# Shaping a nanobody against the toxin Doc

The nanobody covers a largely helical surface of the toxin Doc, where a hydrophobic patch is bordered by charged side chains and the target's N-terminal segment.

Target sequence: MAVEYIEPEQALALITKLGLHVRDEGLLFSALARPPAGMFGVDAYPSFEEKAAALISSLAQNHALFDGNKRISLYLTFIFIELNGFTVTFTNDEAFDLVLAVAQSRMDLTEIAQTIAAHIR

Starting nanobody: QVQLQESGGGLVQPGGSLRLSCAASGFTSSSFPMSWVRQAPGEGREWVSSIFSIEDLTYYADSVKGRFTIARDNVKNTLYLLMDSLKSDDTAVYYCARGASRPRKYTSWGQGTQVTVSS

Predicted complex (target, then binder):
Amino acid sequence: MAVEYIEPEQALALITKLGLHVRDEGLLFSALARPPAGMFGVDAYPSFEEKAAALISSLAQNHALFDGNKRISLYLTFIFIELNGFTVTFTNDEAFDLVLAVAQSRMDLTEIAQTIAAHIR
Amino acid sequence: QVQLQESGGGLVQPGGSLRLSCAASGFTSSSFPMSWVRQAPGEGREWVSSIFSIEDLTYYADSVKGRFTIARDNVKNTLYLLMDSLKSDDTAVYYCARGASRPRKYTSWGQGTQVTVSS
């Protein structure tokens, strides 16, 4: 089953709806391009959960917005999950704890992917 | 029980407008992504538009961008598809569904409402 990815227009629309402001579009679009990344027909992030992990970590860490980078990283990741037919089961506290740990580089990609896998159905 | 019931279809001339409705019951529709999907005679199902649970963010198939608008009324637990500038190619049975993924299965479907665009 093919994975559906966030389009730049979707990300920009959400940022506008939230009253946030892009500082560096290149960093934003680079983060959106991480999940589909790969070479020679081989995905850099083979599983859906690894793709979601790449997305949230890139958005939370690369500072593409003047403010709200953690919030946009959660929301775009949850949209990515819904876009692909899953339901997000994180509580607000669980989501906050995840993105804070991710932004502080306290989790590797495998740990982020495992956490996401445990909180989608 | 999750139930979805579409209405508002009909016969319309090219360039005309219609508003489709989808009454949801058995669940809170604003807590889930919701979609419109259509099926023309002899064709497979084609995704039309989705509205996400996150900030009611909307997304459209290229074939309908700029002409169709998905919306929902959370008080009435009802999803809408506002269709403008209708073309003969828009003739189909329109279904609402719980889900947002273009390539993925939807968890619940309505019975559909017929839209016919003909001169």
């Amino acid at each position: 089953m093919a994975v559906e990815y966030i389009e730049p227009e979707q990300a920009l629309a959400l940022i506008t709806k939230l009253g946030l402001h892009v500082r560096d579009e290149g960093l934003l679009f680079s983060a959106l391009a991480r999940p589909p990344a790969g070479m020679f027909g081989v995905d850099a992030y083979p599983s859906f959960e690894e793709k979601a992990a790449a997305l949230i970590s890139s958005l939370a860490q690369n500072h593409a917005l003047f403010d709200g980078n953690k919030r946009i990283s959660l929301y775009l990741t949850f949209i990515f999950i819904e876009l692909n037919g899953f339901t997000v089961t994180f509580t607000n506290d669980e989501a906050f704890d995840l993105v804070l740990a991710v932004a502080q580089s306290r989790m590797d990609l495998t740990e982020i992917a495992q956490t996401i896998a445990a909180h989608i159905r | 029980q999750v139930q979805l019931q579409e209405s508002g279809g009909g016969l319309v001339q090219p360039g005309g407008s219609l508003r489709l409705s989808c009454a949801a019951s058995g669940f809170t529709s604003s807590s889930f992504p919701m979609s419109w999907v259509r099926q023309a005679p002899g064709e497979g199902r084609e995704w039309v538009s989705s509205i996400f649970s996150i900030e009611d963010l909307t997304y459209y198939a290229d074939s309908v961008k700029g002409r169709f608008t998905i919306a929902r009324d959370n008080v009435k637990n009802t999803l809408y598809l506002l269709m403008d500038s209708l073309k003969s190619d828009d003739t189909a049975v329109y279904y609402c569904a719980r889900g947002a993924s273009r390539p993925r299965k939807y968890t619940s479907w309505g019975q559909g409402t017929q839209v016919t665009v003909s001169s």

Numbering is sequential along each chain and follows no antibody scheme. All structures and outcomes are computed, and none has been confirmed by experiment. Each round changes the parent, meaning the best binder so far, and changes carry forward only where stated.

## Round 1

What does p.Ile54Leu do in CDR2?

Prediction: The variant underperforms heavily in silico. Binder Ile54 rests against target Tyr75, Phe78 and Ile79, whereas the leucine variant cannot be placed reliably. The two side chains are isomers, so branching probably matters here.

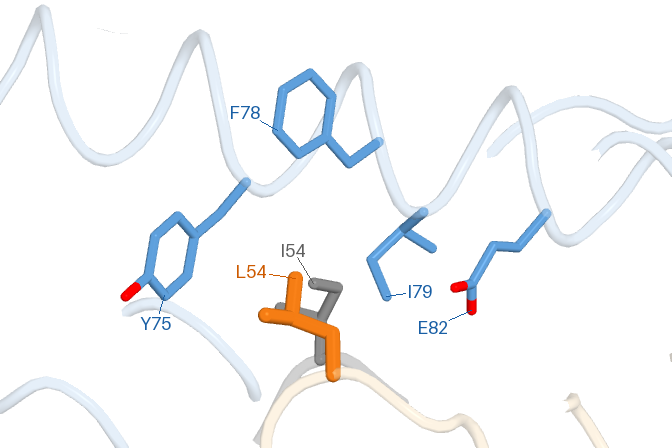
p.Ile54Leu, with the old side chain gray, the new one orange, and target Tyr75, Phe78 and Ile79 blue. Throughout, dashed lines are the polar contacts of just the one model drawn; the description keeps to bonds found in a majority of the models.

## Round 2

How does p.Lys105Arg fare in CDR3?

Prediction: It comes out about level with the parent. The lysine has no stable contact, while arginine reaches target Met1, Asn84 and Gly85 and hydrogen-bonds to the Asn84 backbone. These additions bring no evident benefit.

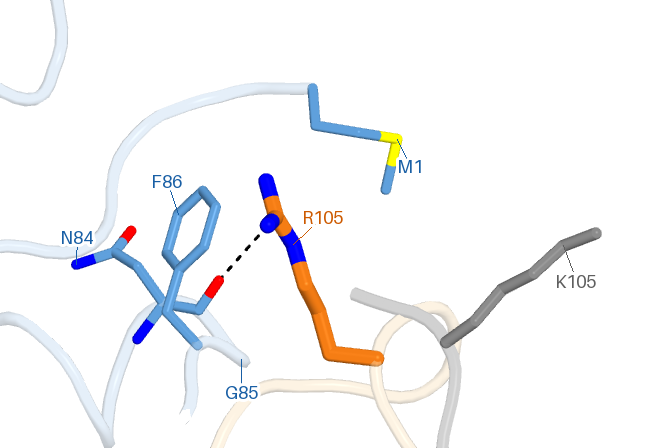
p.Lys105Arg beside target Met1, Asn84 and Gly85.

## Round 3

What follows from p.Pro33Gly, p.Ile54Val and p.Arg102Lys?

Prediction: Predicted affinity increases, and this becomes the parent. In CDR1, Gly33 replaces proline's packing against target Glu82 with a backbone hydrogen bond. Binder Val54 keeps target Tyr75 and Ile79 but loses Phe78, and binder Lys102 touches target Glu4 without arginine's salt bridge. Glycine has the backbone NH that proline lacks, which may help, though no change is isolated.

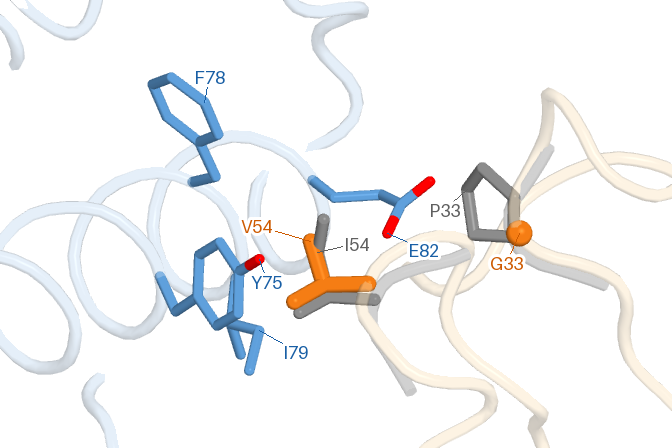
p.Ile54Val and p.Pro33Gly with target Tyr75, Ile79 and Glu82.

## Round 4

How do p.Ser53Asn, p.Tyr59Phe and p.Lys102Tyr compare with the parent?

Prediction: They come out far behind, with no dependable pose. In the parent, Ser53 hydrogen-bonds to target Glu82 through backbone and side chain, Tyr59 meets target Gln10, and Lys102 meets target Glu4. Disturbing the serine's bonds is one possible cause.

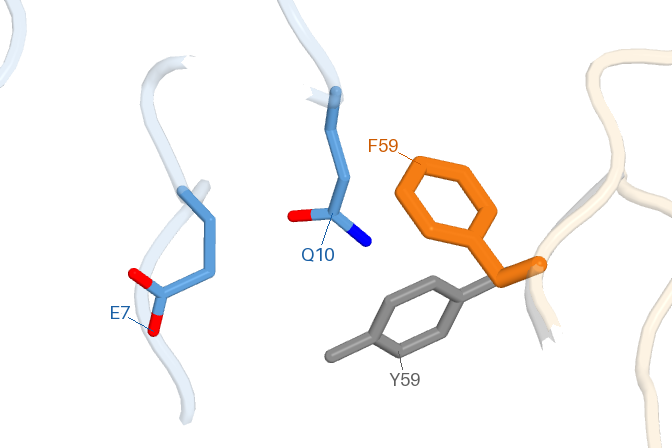
p.Tyr59Phe, laid onto the parent's pose, near target Glu7 and Gln10.

## Round 5

What happens with p.Gly33Ala, p.Val54Ile and p.Lys102Gly?

Prediction: Predicted affinity decreases. Binder Ile54 regains target Phe78, but alanine loses the backbone bond to target Glu82, and the new glycine only grazes target Glu4 and Leu83. These losses may outweigh the added packing.

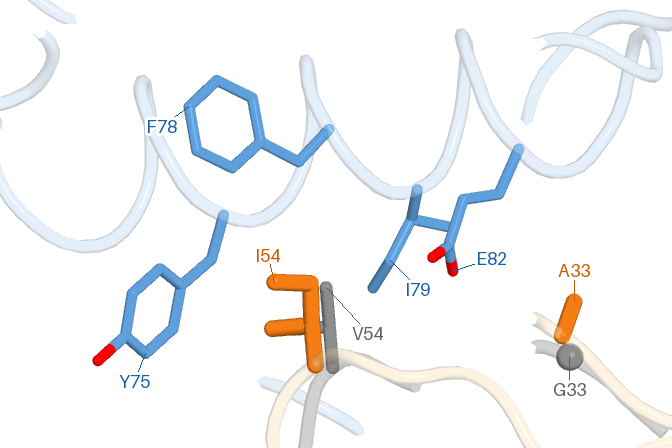
p.Val54Ile and p.Gly33Ala with target Phe78, Ile79 and Glu82.

## Round 6

What is the effect of p.Pro103Leu?

Prediction: It strongly outperforms the parent in silico and is kept. Proline has no lasting contact in that parent, while leucine lies against target Glu4, which also gains a hydrogen bond from binder Ser101. Binder Val54 picks up target Phe78, and binder Tyr59 shifts from target Gln10 to Leu83. Removing proline's constraint plausibly lets CDR3 and the wider interface settle.

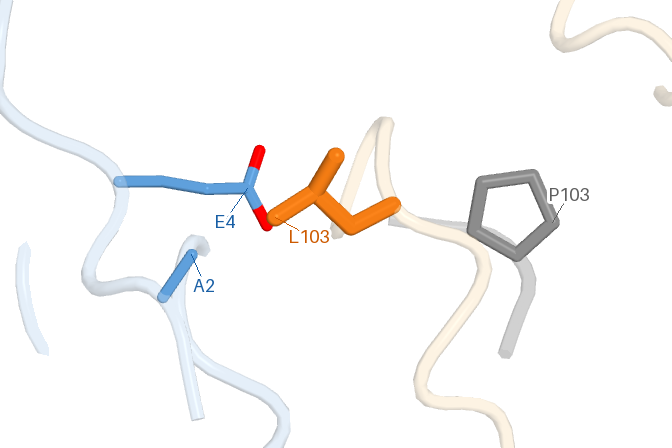
p.Pro103Leu near target Ala2 and Glu4, with the old binder laid onto the new pose.

## Round 7

Where do p.Ser53Phe, p.Val54Ile and p.Asp56Leu lead?

Prediction: Predicted affinity decreases sharply, and no reliable complex emerges. The parent's Asp56 only brushes target Lys17, and isoleucine has fitted at binder position 54 before. Suspicion therefore falls on phenylalanine, which is bulky and lacks serine's hydroxyl for bonding to target Glu82.

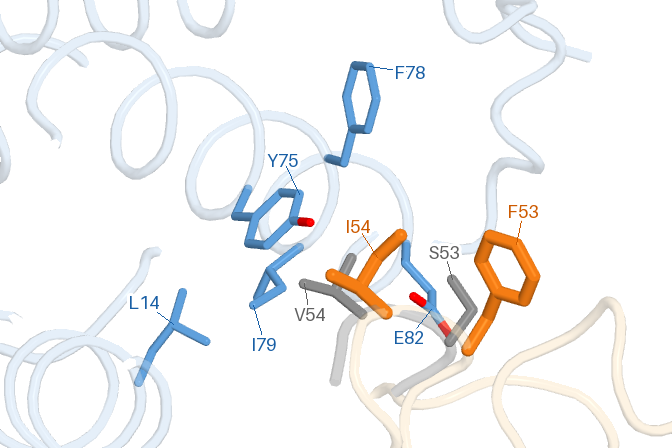
p.Val54Ile and p.Ser53Phe with target Tyr75, Phe78 and Glu82.

## Round 8

What comes of p.Ser53Asn, p.Ala100Tyr and p.Ser101Asn?

Prediction: The variant underperforms severely in silico, and its placement is uncertain. The parent's Ser53 and Ala100 both meet target Glu82, while its Ser101 bonds to target Glu4. All three grow larger, so crowding is plausible.

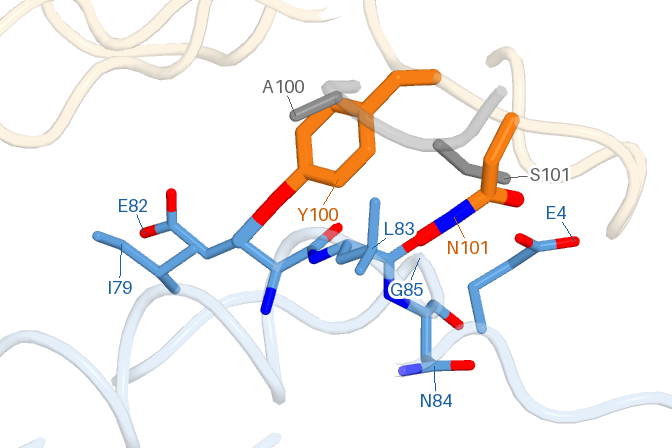
p.Ser101Asn and p.Ala100Tyr with target Glu4, Glu82 and Leu83.

## Round 9

How does p.Phe52Ile fare?

Prediction: It comes out far behind. Phenylalanine presses against target Ile79, Glu82 and Leu83, which isoleucine scarcely reaches. Other binder residues lose packing with target Ala13, Phe78 and Glu82, despite new backbone bonds to Lys17 and Glu82. The broad ring seems to support the surrounding fit.

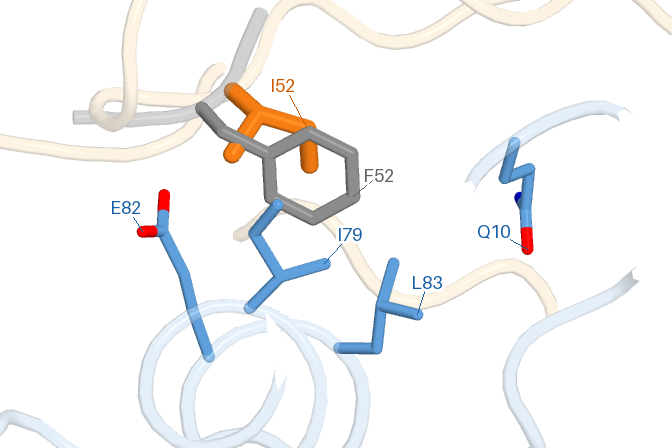
p.Phe52Ile beside target Ile79, Glu82 and Leu83.

## Round 10

What do p.Phe52Asn, p.Glu55His and p.Leu103Met do together?

Prediction: Predicted affinity decreases steeply. Asparagine hydrogen-bonds to target Glu82 but gives up Leu83. Histidine gains a backbone bond to target Lys17 but loses Leu14, and methionine adds a backbone bond to target Glu4. The polar gains apparently cannot replace hydrophobic packing.

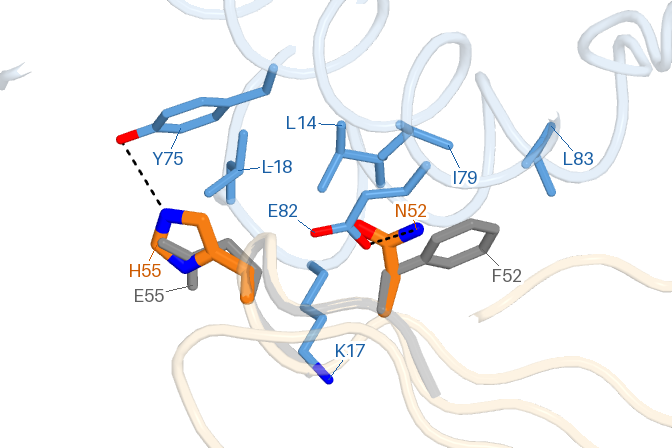
p.Glu55His and p.Phe52Asn with target Leu14, Lys17, Glu82 and Leu83.

## Round 11

What results from p.Phe32Tyr, p.Val54Ile and p.Lys102Arg?

Prediction: Predicted affinity is essentially unchanged. Tyrosine keeps target Thr87 and adds a hydrogen bond to target Arg121, while isoleucine covers the same residues as valine. Arginine retains lysine's backbone bond to target Glu4 but loses its salt bridge to Glu7. Gain and loss may cancel.

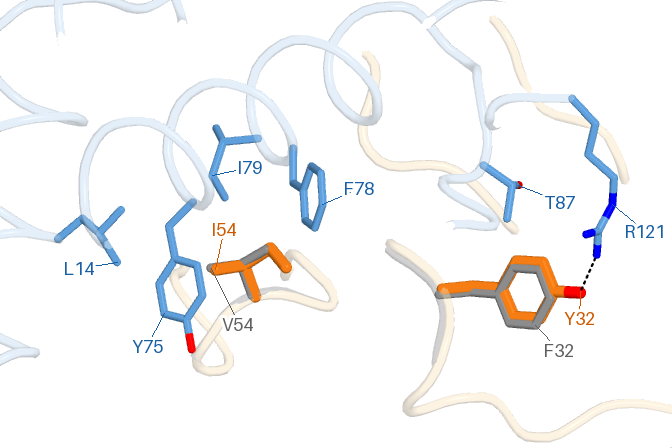
p.Val54Ile and p.Phe32Tyr with target Phe78, Thr87 and Arg121.

## Round 12

How do p.Glu55Leu, p.Leu57Tyr and p.Lys105Tyr perform?

Prediction: They underperform by a wide margin in silico. Binder Glu55 spans target Leu14, Lys17, Leu18 and Tyr75, but leucine keeps only Tyr75. Binder Tyr57 trades target Ala13 for Gln10 and Ile79, and binder Tyr105 adds target Gly85. Losing glutamate's reach, and its charge near the target lysine, may contribute.

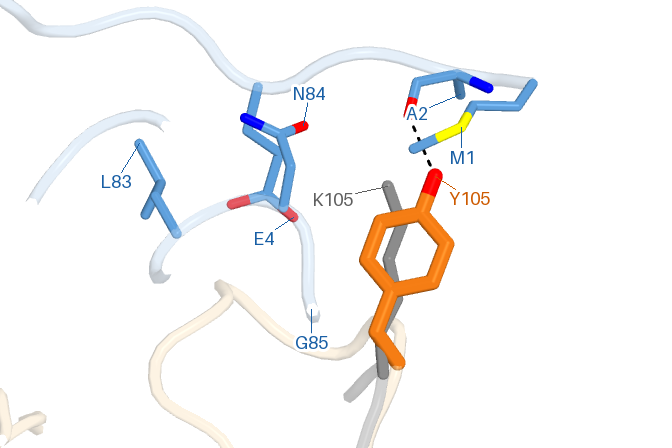
p.Lys105Tyr beside target Met1, Ala2, Asn84 and Gly85.

## Round 13

What does the hydroxyl added by p.Phe52Tyr do?

Prediction: Predicted affinity decreases greatly. The ring still contacts target Ile79, Glu82 and Leu83, but binder Val54 loses target Phe78, and binder Tyr59 moves from target Leu83 to Gln10. Accommodating the hydroxyl may unsettle neighboring packing.

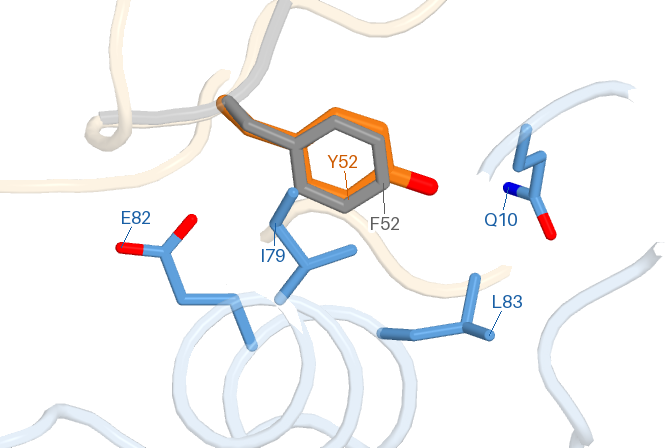
p.Phe52Tyr with target Gln10, Ile79, Glu82 and Leu83.

## Round 14

What follows from p.Lys102Arg, p.Arg104Leu and p.Lys105Arg?

Prediction: The trio comes out ahead and carries forward. Binder Arg102 forms salt bridges to target Glu4 and Glu7, where lysine bridges only Glu7, although binder Ser101 loses its bond to Glu4. Binder position 104 still has no stable contact, and Arg105 keeps target Met1 and Ala2 while losing Asn84. Arginine's broad charged group may help span both acids, but it forms neither bridge in round 11, so context seems to matter.

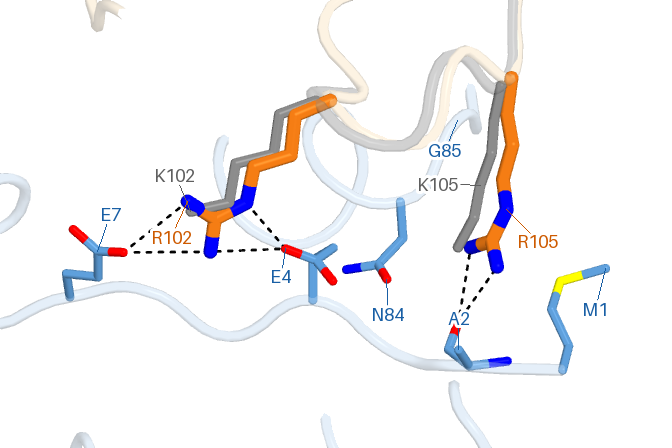
p.Lys105Arg and p.Lys102Arg with target Met1, Ala2, Glu4 and Glu7.

## Round 15

Where do p.Asp56Glu, p.Tyr59His and p.Leu103Tyr lead?

Prediction: This variant underperforms in silico. Histidine leaves target Leu83 to hydrogen-bond with Gln10, binder Tyr103 adds a backbone bond to target Glu4, and binder Glu56 still only skims target Lys17. Uncovering the target leucine could cost more than the new bonds return.

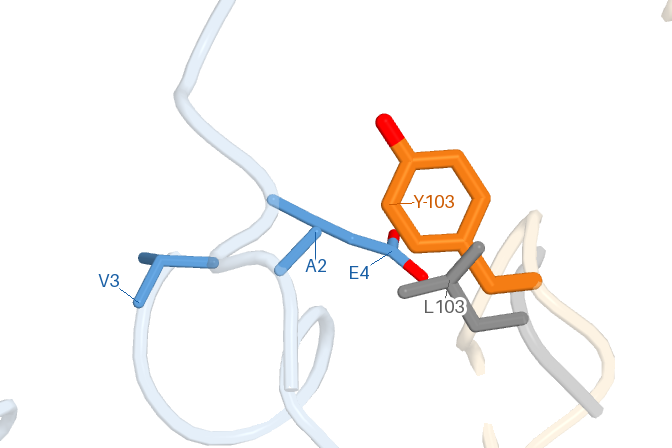
p.Leu103Tyr beside target Ala2, Val3 and Glu4.

## Round 16

What happens with p.Leu57Phe, p.Tyr59Thr and p.Ser101Thr?

Prediction: Predicted affinity decreases. Phenylalanine adds target Gln10 and Ile79 to leucine's contacts, and binder Thr101 bonds to the backbone of target Leu83. However, the short binder Thr59 no longer reaches Leu83, and binder Glu55 loses target Leu14, which may offset those gains.

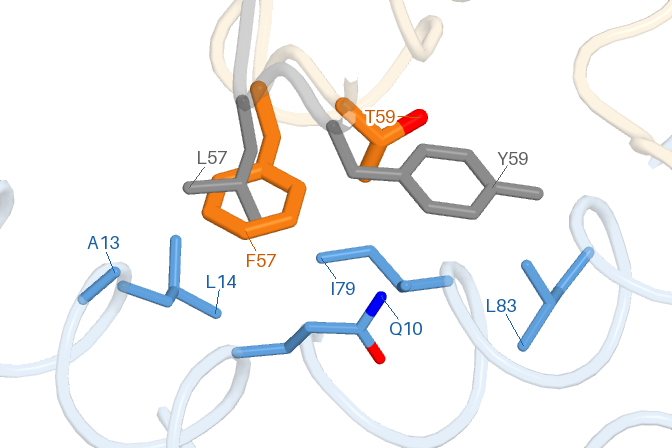
p.Leu57Phe and p.Tyr59Thr with target Gln10, Leu14 and Leu83.

## Round 17

How do p.Ser31Asn, p.Leu57Phe and p.Leu103Arg fare?

Prediction: They come out behind the parent. Asparagine hardly reaches target Thr87, and arginine keeps target Glu4. Phenylalanine gains target Ile79 as binder Val54 loses it, and binder Glu55 again loses target Leu14. The larger ring may displace its neighbors.

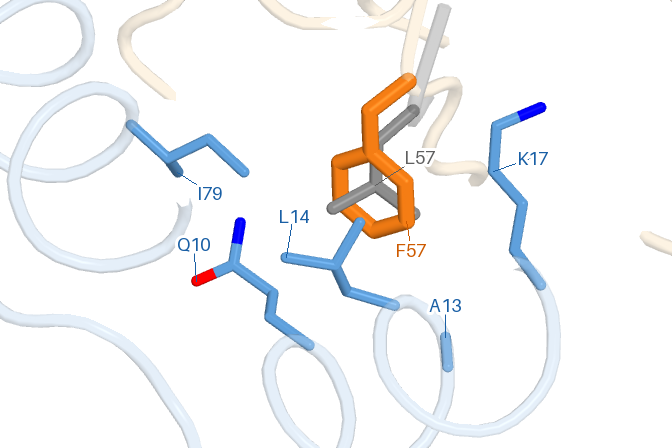
p.Leu57Phe beside target Ala13, Leu14 and Ile79.

## Round 18

What is the effect of p.Tyr59Arg, p.Ser101Asn and p.Arg102Lys?

Prediction: Predicted affinity decreases substantially. Binder Arg59 only grazes target Leu83, and binder Lys102 lacks the salt bridge to target Glu7. Asparagine settles against target Leu83 and Gly85, but packing elsewhere with target Ala13, Phe78 and Glu82 disappears, suggesting a broadly loosened fit.

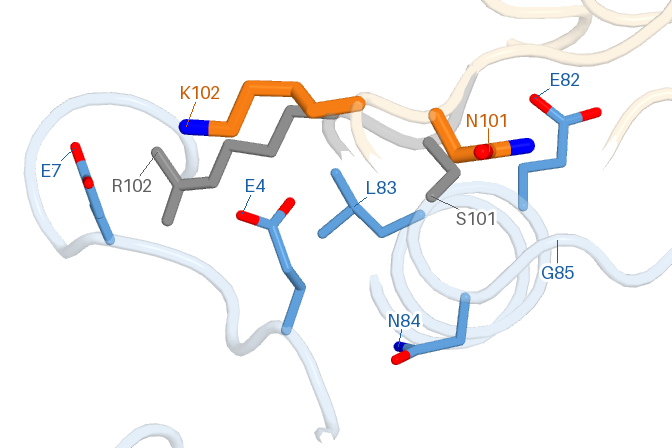
p.Ser101Asn and p.Arg102Lys with target Glu4, Glu7, Leu83 and Gly85.

## Round 19

What comes of p.Gly33Ala, p.Leu104Lys and p.Arg105Lys?

Prediction: The variant comes out far behind. Binder Ala33 packs against target Glu82, which glycine only brushes in this parent, while binder Ala100 loses that contact. Binder Lys104 finds no steady partner, and Lys105 keeps target Met1 and Ala2. The contacts do not explain so large a drop.

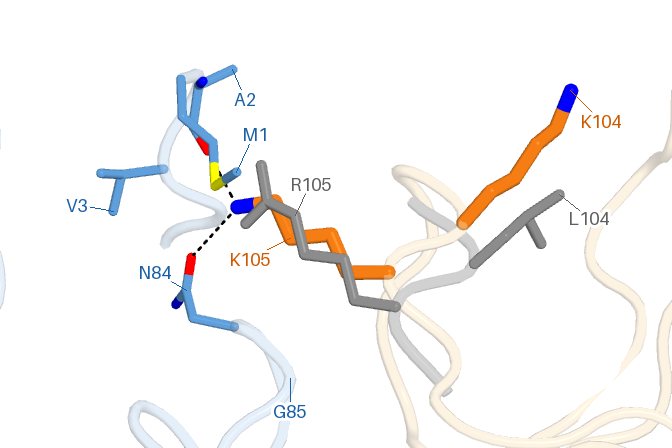
p.Arg105Lys and p.Leu104Lys near target Met1, Ala2 and Asn84.

## The resulting design

The best design comes from round 14 and far outperforms the starting nanobody in silico, with a confidently modelled interface. It carries p.Pro33Gly, p.Ile54Val, p.Pro103Leu, p.Arg104Leu and p.Lys105Arg, with position 102 back to arginine.

Final sequence: QVQLQESGGGLVQPGGSLRLSCAASGFTSSSFGMSWVRQAPGEGREWVSSIFSVEDLTYYADSVKGRFTIARDNVKNTLYLLMDSLKSDDTAVYYCARGASRLLRYTSWGQGTQVTVSS

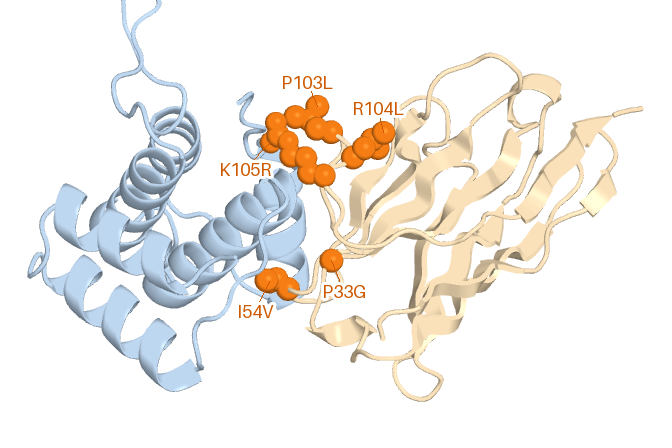
The final complex, with the target pale blue, the binder pale orange, and side chains that differ from the start as orange spheres.

## What Doc wants from a binder

In CDR2, the predictions favor a close fit to the helices. Binder Phe52 covers target Ile79 and Leu83, the small Ser53 hydrogen-bonds to target Glu82, and a beta-branched valine or isoleucine at 54 meets target Tyr75, Phe78 and Ile79. Binder Glu55 and Leu57 cover target Leu14, while binder Tyr59 rests on target Leu83.

In CDR3, they favor leucine over proline at 103, the only gain traced to a single change. Support for binder Arg102 facing target Glu4 and Glu7, for Leu104 and Arg105 beside it, and for Gly33 in CDR1 comes from combined changes.

The predictions most directly discourage isoleucine or tyrosine at binder position 52 and leucine at 54. Less certainly, they discourage enlarging 33, 53 or 57 and replacing Glu55 or Tyr59. Extra hydrogen bonds bought at the expense of hydrophobic packing tend to accompany lower predicted affinity.